# Design review of a minibinder against bacterial shikimate kinase

Target, shikimate kinase: MCRCVVSGLFPRSLGYCKLDPQMEQKNKRIVLTGFMGVGKSTVARHLSRLTAKRYADLDDEIERISGSTIKRIVEEDGIDQFRALETEVLADLLKDGRTSIISLGGGAWITEKNRSMIKSNGVVAVWLETTFDHCWRNIRFSRKERPLVKNKRQAKRLFEEREKVYCLADWHFVIDRGYNSFDIAQRIAADVFSIDARRSGRRRKRL

Starting binder: MESREAERLFNEILRYVRAEFSDPEDLEEAARLLFELRKRFGPEKMREFLAEVLRSGARAALRRFRAEVEEAERRE

Computed backbone of the complex, before any changes:
Amino acid sequence: MCRCVVSGLFPRSLGYCKLDPQMEQKNKRIVLTGFMGVGKSTVARHLSRLTAKRYADLDDEIERISGSTIKRIVEEDGIDQFRALETEVLADLLKDGRTSIISLGGGAWITEKNRSMIKSNGVVAVWLETTFDHCWRNIRFSRKERPLVKNKRQAKRLFEEREKVYCLADWHFVIDRGYNSFDIAQRIAADVFSIDARRSGRRRKRL
Amino acid sequence: MESREAERLFNEILRYVRAEFSDPEDLEEAARLLFELRKRFGPEKMREFLAEVLRSGARAALRRFRAEVEEAERRE
């Protein structure tokens, strides 16, 4: 008889083998969503290290598979073709199952078909929420080209419209003033993956 | 502090909502309403929403607090 210990419920589990609910949390896969400039890739890298799980950036995968930049795809083939390709590449990542942390571009979550696909694959959505000013500071200093953003006023309108869809994510994590992407990643690891990387046996992975 | 409390409240309320609702449209309505309550009124209104969820269930809370958002929109 296999014995699976449920934390804090020791005395009543005589001879019983049950799947540990924490194992289901540890096998969880997520997508990270949020406005451009919020720092999704930095959080994803920290989270990958904390959880020992593979991550991918959806936009990077699109560019790798197509052999072209997203800017060029949109200019030459149009936004509708880009969105179709985005959905196809997302579907492949979800089907593959080897990537547990997927960083979405700012528009991928906005597409209803993509949200439905993420949900049907049992993948949890995590919104990294912050202020427009935080995002705009990062956009302004970034070397990346963002075809849907021409100026601050347009960017703010897009931010406000997209928040109405980002809020549909399963988990929300707010990035405060004094932003620390490592602290955010630790909170996600704890709450979504059930991994406490601070004081438990998880710390021993670093030794 | 206020943003960390809003985060905890949002995530806690969504767990209760998901335990009560299975229809995706109900879940989406709840998430949008909760976000609007936070944006318009701040975390105190979120605490009131949670209290109503605990007292009367998520559907009752949605009905009551949708009316508050709609009233605020009429004054715009």

All structures and effects of sequence changes described here are computed predictions, not measurements.

1. With Arg4→Gln, Glu7→Met, Asn11→Ile and Glu28→Phe, the binder is predicted to hold the target far less firmly. In the starting binder's first helix, Glu7 forms a salt bridge with target Arg187, while Glu7 and Asn11 hydrogen-bond to the target backbone at Val174 and His172, respectively. Hydrophobic replacements cannot supply those bonds, a plausible cause, but the variant has no reliable modelled placement and no swap is isolated. The starting design remains the parent sequence.

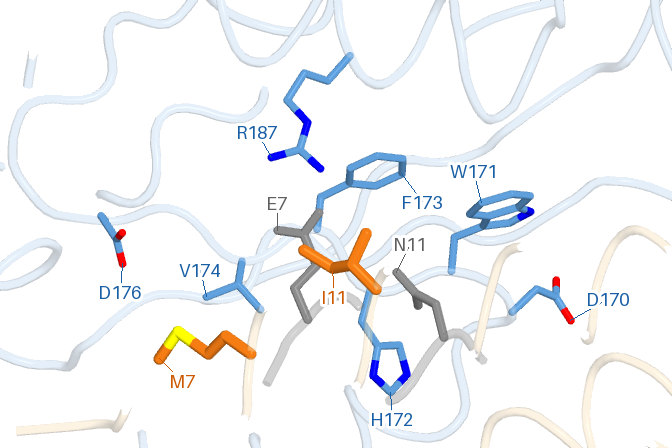
Glu7→Met and Asn11→Ile, with old side chains in gray, new ones in orange, and target residues including His172, Val174 and Arg187 in blue. Each close-up shows one of several predicted models, with close polar atoms joined by dashes; some don't hold up in repeat predictions, and the text doesn't count them.

2. Binding is modelled for Phe10→Asn, which helps. The binder's phenyl ring rests against target His172, whereas asparagine only grazes it. The binder shifts, its Arg18 trading a backbone hydrogen bond for a salt bridge with target Asp170, and its Arg32 meeting target Cys167. The gain may come from this resettling or from a more polar neighbor for the histidine. This variant becomes the parent sequence.

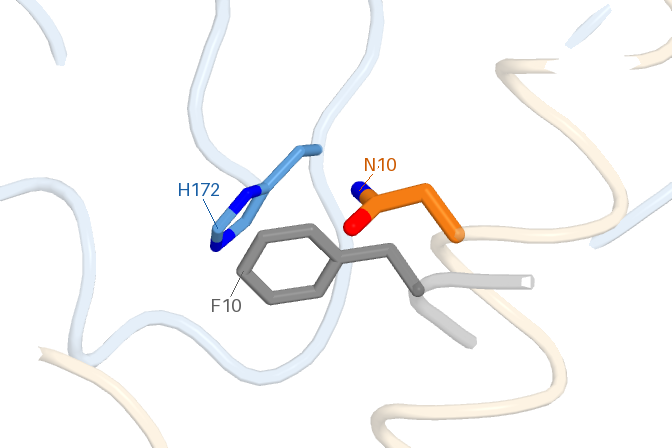
Phe10→Asn beside target His172, with the old binder laid onto the new pose.

3. Carrying Pro24→Phe, the design is expected to bind much like the parent sequence. Proline, in the second helix, has no lasting target contact, while the new ring lies against target Arg115, Ser116 and Lys119. Binder Glu28 gains a salt bridge to target Arg115, but binder Arg15 and Arg32 leave target Trp171 and Cys167, perhaps cancelling the benefit. The swap is set aside.

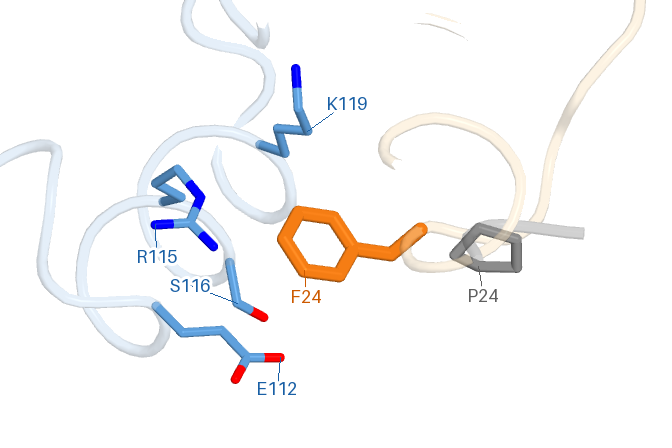
Pro24→Phe with target Arg115, Ser116 and Lys119.

4. Against the target, the variant with Tyr16→Ala, Arg18→Met, Asp26→Ile and Phe35→Tyr is predicted to perform on par with the parent sequence. The new hydroxyl of binder Tyr35 hydrogen-bonds to target Glu163. Meanwhile, Met18 touches target Asp170 without the former salt bridge, Ala16 gives up contact with target Val6, and binder position 26 stays off the interface. Gains and losses may balance, and the parent sequence stands.

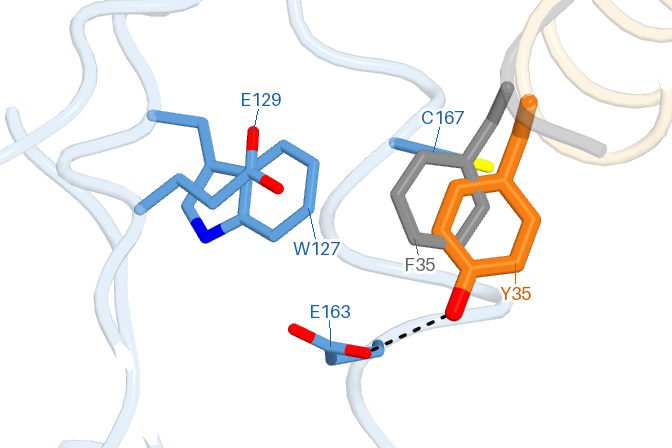
Phe35→Tyr with target Trp127, Glu163 and Cys167.

5. With Glu7→Lys, Asn11→His, Glu20→Ala and Lys39→Leu, the binder's computed hold on the target is much weaker. It sits differently, losing the salt bridges from its positions 7 and 20 to target Arg187 and Arg3. Binder His11 keeps the backbone bond to target His172 and adds a bond to Asp191, while binder Lys39 has little contact to lose. Charge reversal at position 7 is a likely culprit, though it is not tested alone. All four swaps are dropped.

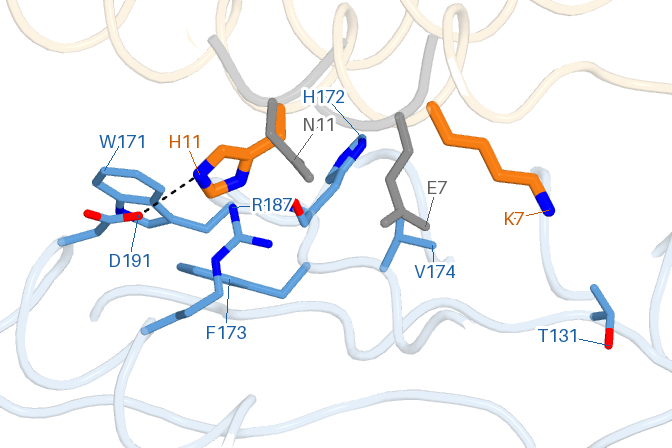
Asn11→His and Glu7→Lys with target His172, Val174, Arg187 and Asp191, the old binder laid onto the new pose.

6. Evaluated together, Glu20→Arg, Pro24→Phe, Ala31→Lys and Phe35→Tyr improve predicted binding. Where binder Ala31 simply touches target Leu168, the longer, positive lysine also bonds to that residue's backbone and pairs with target Asp170. Binder Tyr35 hydrogen-bonds to target Glu163 while staying against Trp127 and Cys167, and binder Phe24 meets target Lys119. Binder position 20 loses its salt bridge to target Arg3, and binder Arg32 loosens from target Cys167 and Leu168. Credit belongs to the group, and all four swaps enter the parent sequence.

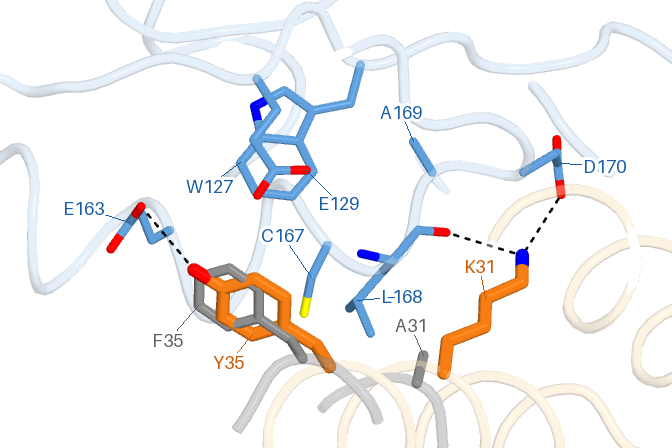
Phe35→Tyr and Ala31→Lys with target Trp127, Glu163, Leu168 and Asp170.

7. Carrying Leu14→Phe, Tyr16→Phe, Phe24→Val and Glu28→Arg, the design is expected to be a far weaker binder than the parent sequence. The original residues contact target His172, Cys4, Lys119 and Leu168, respectively. Crowding at binder position 14 or charge reversal at 28 could be responsible, but the variant cannot be placed with confidence, so contacts cannot settle the cause. The swaps are discarded.

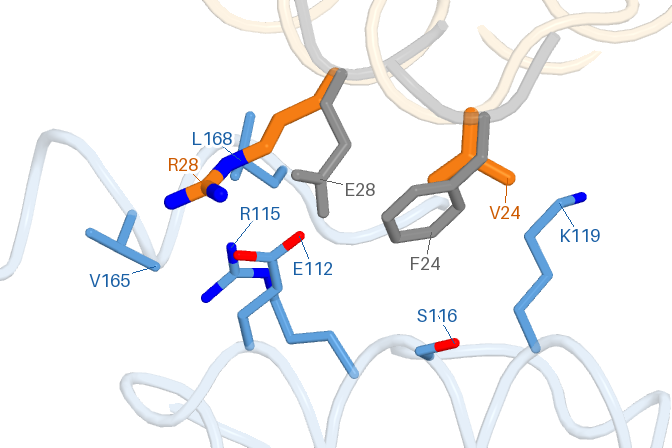
Glu28→Arg and Phe24→Val near target Arg115, Lys119 and Leu168, with the variant laid onto the earlier design's pose.

8. Against the target, the Phe24→Leu variant is modelled as level with the parent sequence. Leucine keeps the contact with target Lys119, suggesting that a ring is unnecessary there. Binder Arg4 gains a hydrogen bond to target Tyr179, while binder Arg18 loses its salt bridge to target Asp170. Phe24 stays.

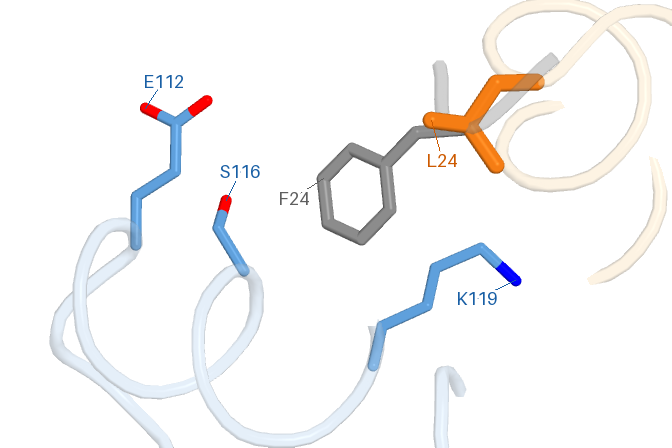
Phe24→Leu with target Glu112, Ser116 and Lys119.

9. With Asn10→Gln, the binder is predicted to hold the target about as firmly. In the current parent sequence, Asn10 hydrogen-bonds to target His172, which the longer amide only brushes. A shift brings binder Phe24 and Leu27 against target Arg115 and Lys119, but also puts binder Glu25 near the like-charged target Glu112. These effects may offset one another, and Asn10 is retained.

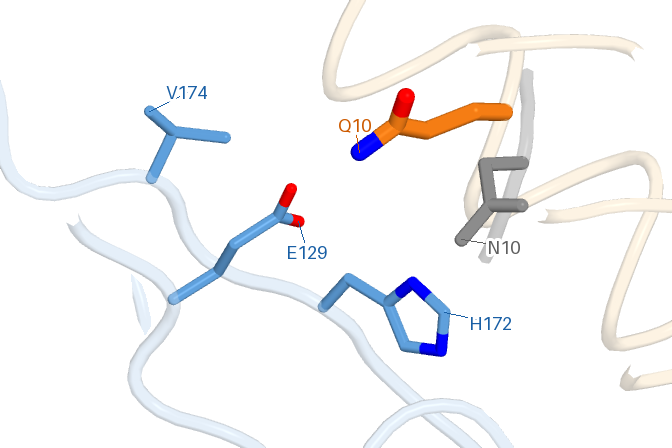
Asn10→Gln with target Glu129, His172 and Val174.

10. Binding is computed for Phe24→Pro, Lys31→Val, Tyr35→Phe and Glu73→Leu, which together neither help nor hurt. The binder loses its position 24 contact with target Lys119 and the polar bonds of Lys31 and Tyr35, although Val31 still rests on target Leu168. Binder Arg32 gains contacts with target Lys164 and Leu168, and binder position 73 stays clear. The bonds added in step 6 therefore seem replaceable. The parent sequence is unchanged.

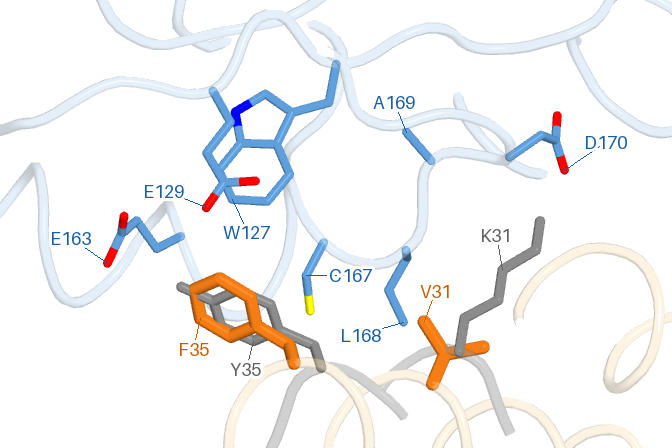
Tyr35→Phe and Lys31→Val with target Trp127, Glu163, Leu168 and Asp170.

11. Carrying Arg32→Leu, the design is expected to bind no differently from the parent sequence. The arginine skims target Cys167 and Leu168, whereas leucine settles against target Lys164. Binder Leu27 reaches target Lys119 as binder Glu25 nears target Glu112, a possible repulsion. Position 32 appears tolerant, and the swap is not adopted.

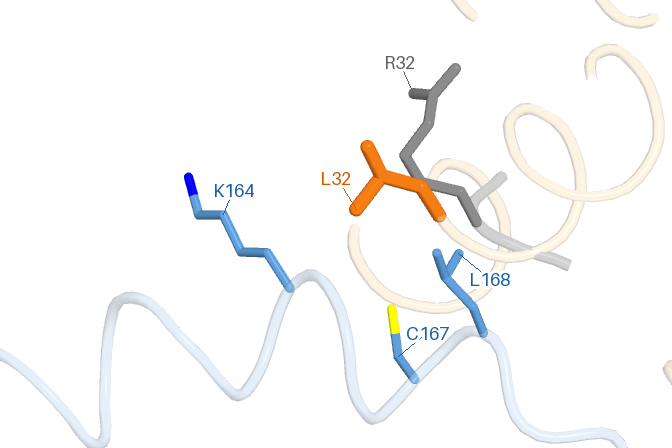
Arg32→Leu with target Lys164, Cys167 and Leu168.

12. The Phe24→Gln variant matches the parent sequence in predicted performance against the target. Glutamine lies against target Lys119 as the ring does, and binder Arg32 regains contact with target Leu168. This spot apparently accepts polar and hydrophobic side chains alike. Phe24 is kept.

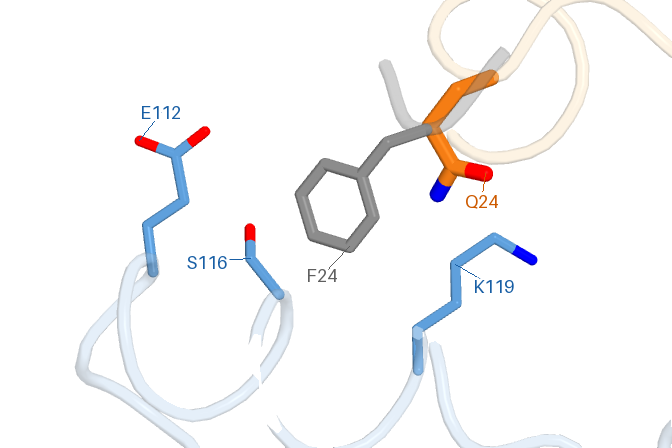
Phe24→Gln with target Glu112, Ser116 and Lys119.

13. With Arg18→Lys, the binder's modelled grip is about as firm as before. Lysine preserves the salt bridge to target Asp170 with less packing, and a shift lets binder Arg38 hydrogen-bond to target His172. Either positive side chain seems to suit the aspartate. Arg18 remains.

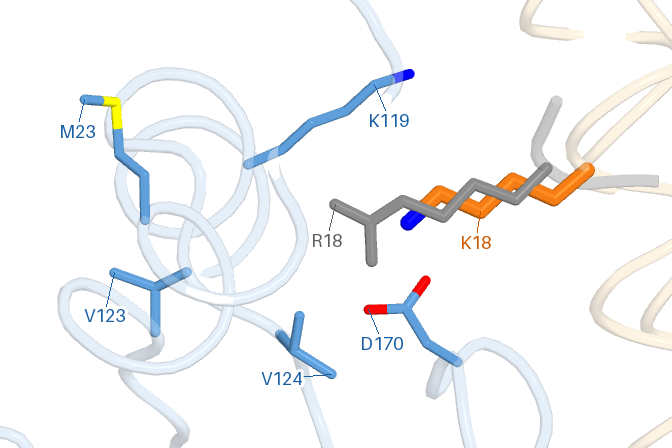
Arg18→Lys with target residues including Met23, Lys119 and Asp170.

14. Binding is modelled for Asn10→Tyr, which makes no clear difference. Packing against target His172 replaces the hydrogen bond, and the binder shifts so that its Phe24 reaches target Arg115. Since a large ring is tolerated here, smaller size alone is unlikely to explain step 2. Polarity fits better, though phenylalanine is compared only in an earlier background. Asn10 stays.

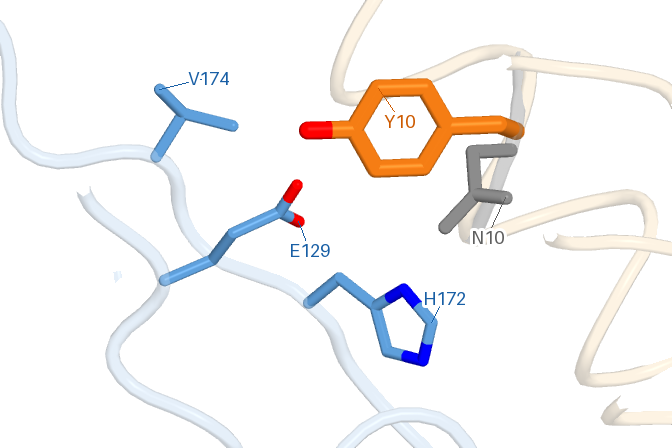
Asn10→Tyr with target Glu129, His172 and Val174.

15. Carrying Ala19→Glu, Phe24→Pro, Tyr35→Phe and Leu54→Glu, the binder is predicted to be about as strong as the parent sequence. Its positions 19 and 54 have no lasting target contact in either form. The two reversions remove a contact with target Lys119 and the hydrogen bond to target Glu163, while binder Arg32 picks up target Lys164 and Leu168. This hints that step 6 owes more to position 20 or 31, but neither is isolated. Nothing is carried forward.

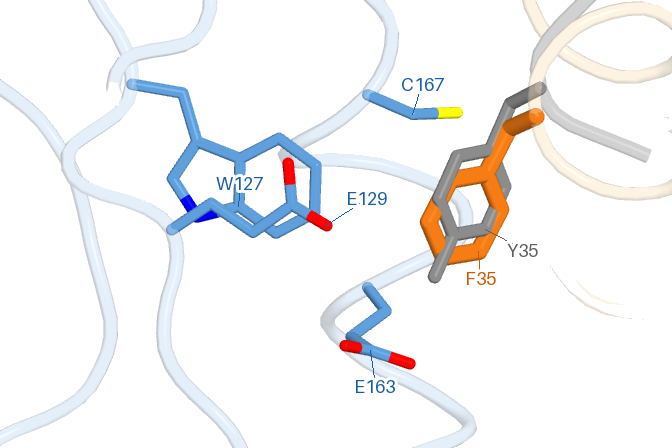
Tyr35→Phe with target Trp127, Glu163 and Cys167.

16. Against the target, the Glu12→Asp variant is computed to perform on par with the parent sequence. Glutamate has no steady partner, whereas aspartate pairs with target Arg3 and touches target Cys4. Binder Lys39 and Leu50 also engage target Glu163 and Leu9. The added contacts do not explain the flat result, and Glu12 is retained.

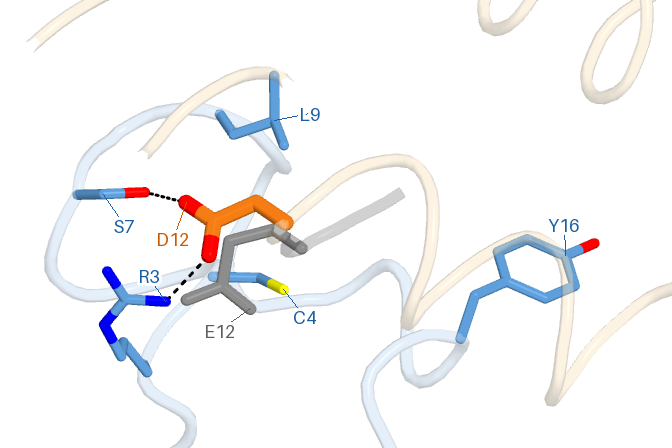
Glu12→Asp with target residues including Arg3, Cys4 and Leu9.

The best design overall comes from step 6 and carries Phe10→Asn, Glu20→Arg, Pro24→Phe, Ala31→Lys and Phe35→Tyr. It is predicted to bind far better than the starting design, with a confidently modelled interface.

Final binder: MESREAERLNNEILRYVRARFSDFEDLEEAKRLLYELRKRFGPEKMREFLAEVLRSGARAALRRFRAEVEEAERRE

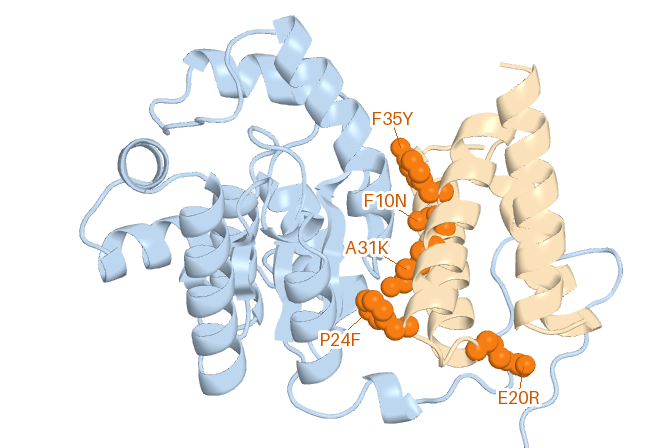
The final complex, with the target in pale blue, the binder in pale orange and side chains that differ from the start as orange spheres.

The predictions favor a first helix that offers polar side chains to the target strand from Trp171 to Val174. Binder Glu7 and Asn11 bond to that strand's backbone, and Glu7 also pairs with target Arg187. Binder position 10 does best with a polar group, with Asn, Gln and Tyr comparable, and either Arg or Lys at 18 pairs with target Asp170.

On the second helix, the favored design sets an aromatic ring at 35 against target Trp127 and Cys167, Glu28 and Lys31 against target Leu168, and Arg38 opposite target Glu129, a pairing never varied. Phe at 35 and Val at 31 are tolerated in combination, and binder positions 24 and 32 are permissive. Binder Arg20 belongs to the improving group despite lacking a steady contact.

The main things to avoid are replacing binder Glu7 and Asn11 together and replacing Glu28. Every large predicted loss includes one of these changes, though always alongside other swaps. Extra contacts at the edge of the interface, on their own, bring no predicted gain.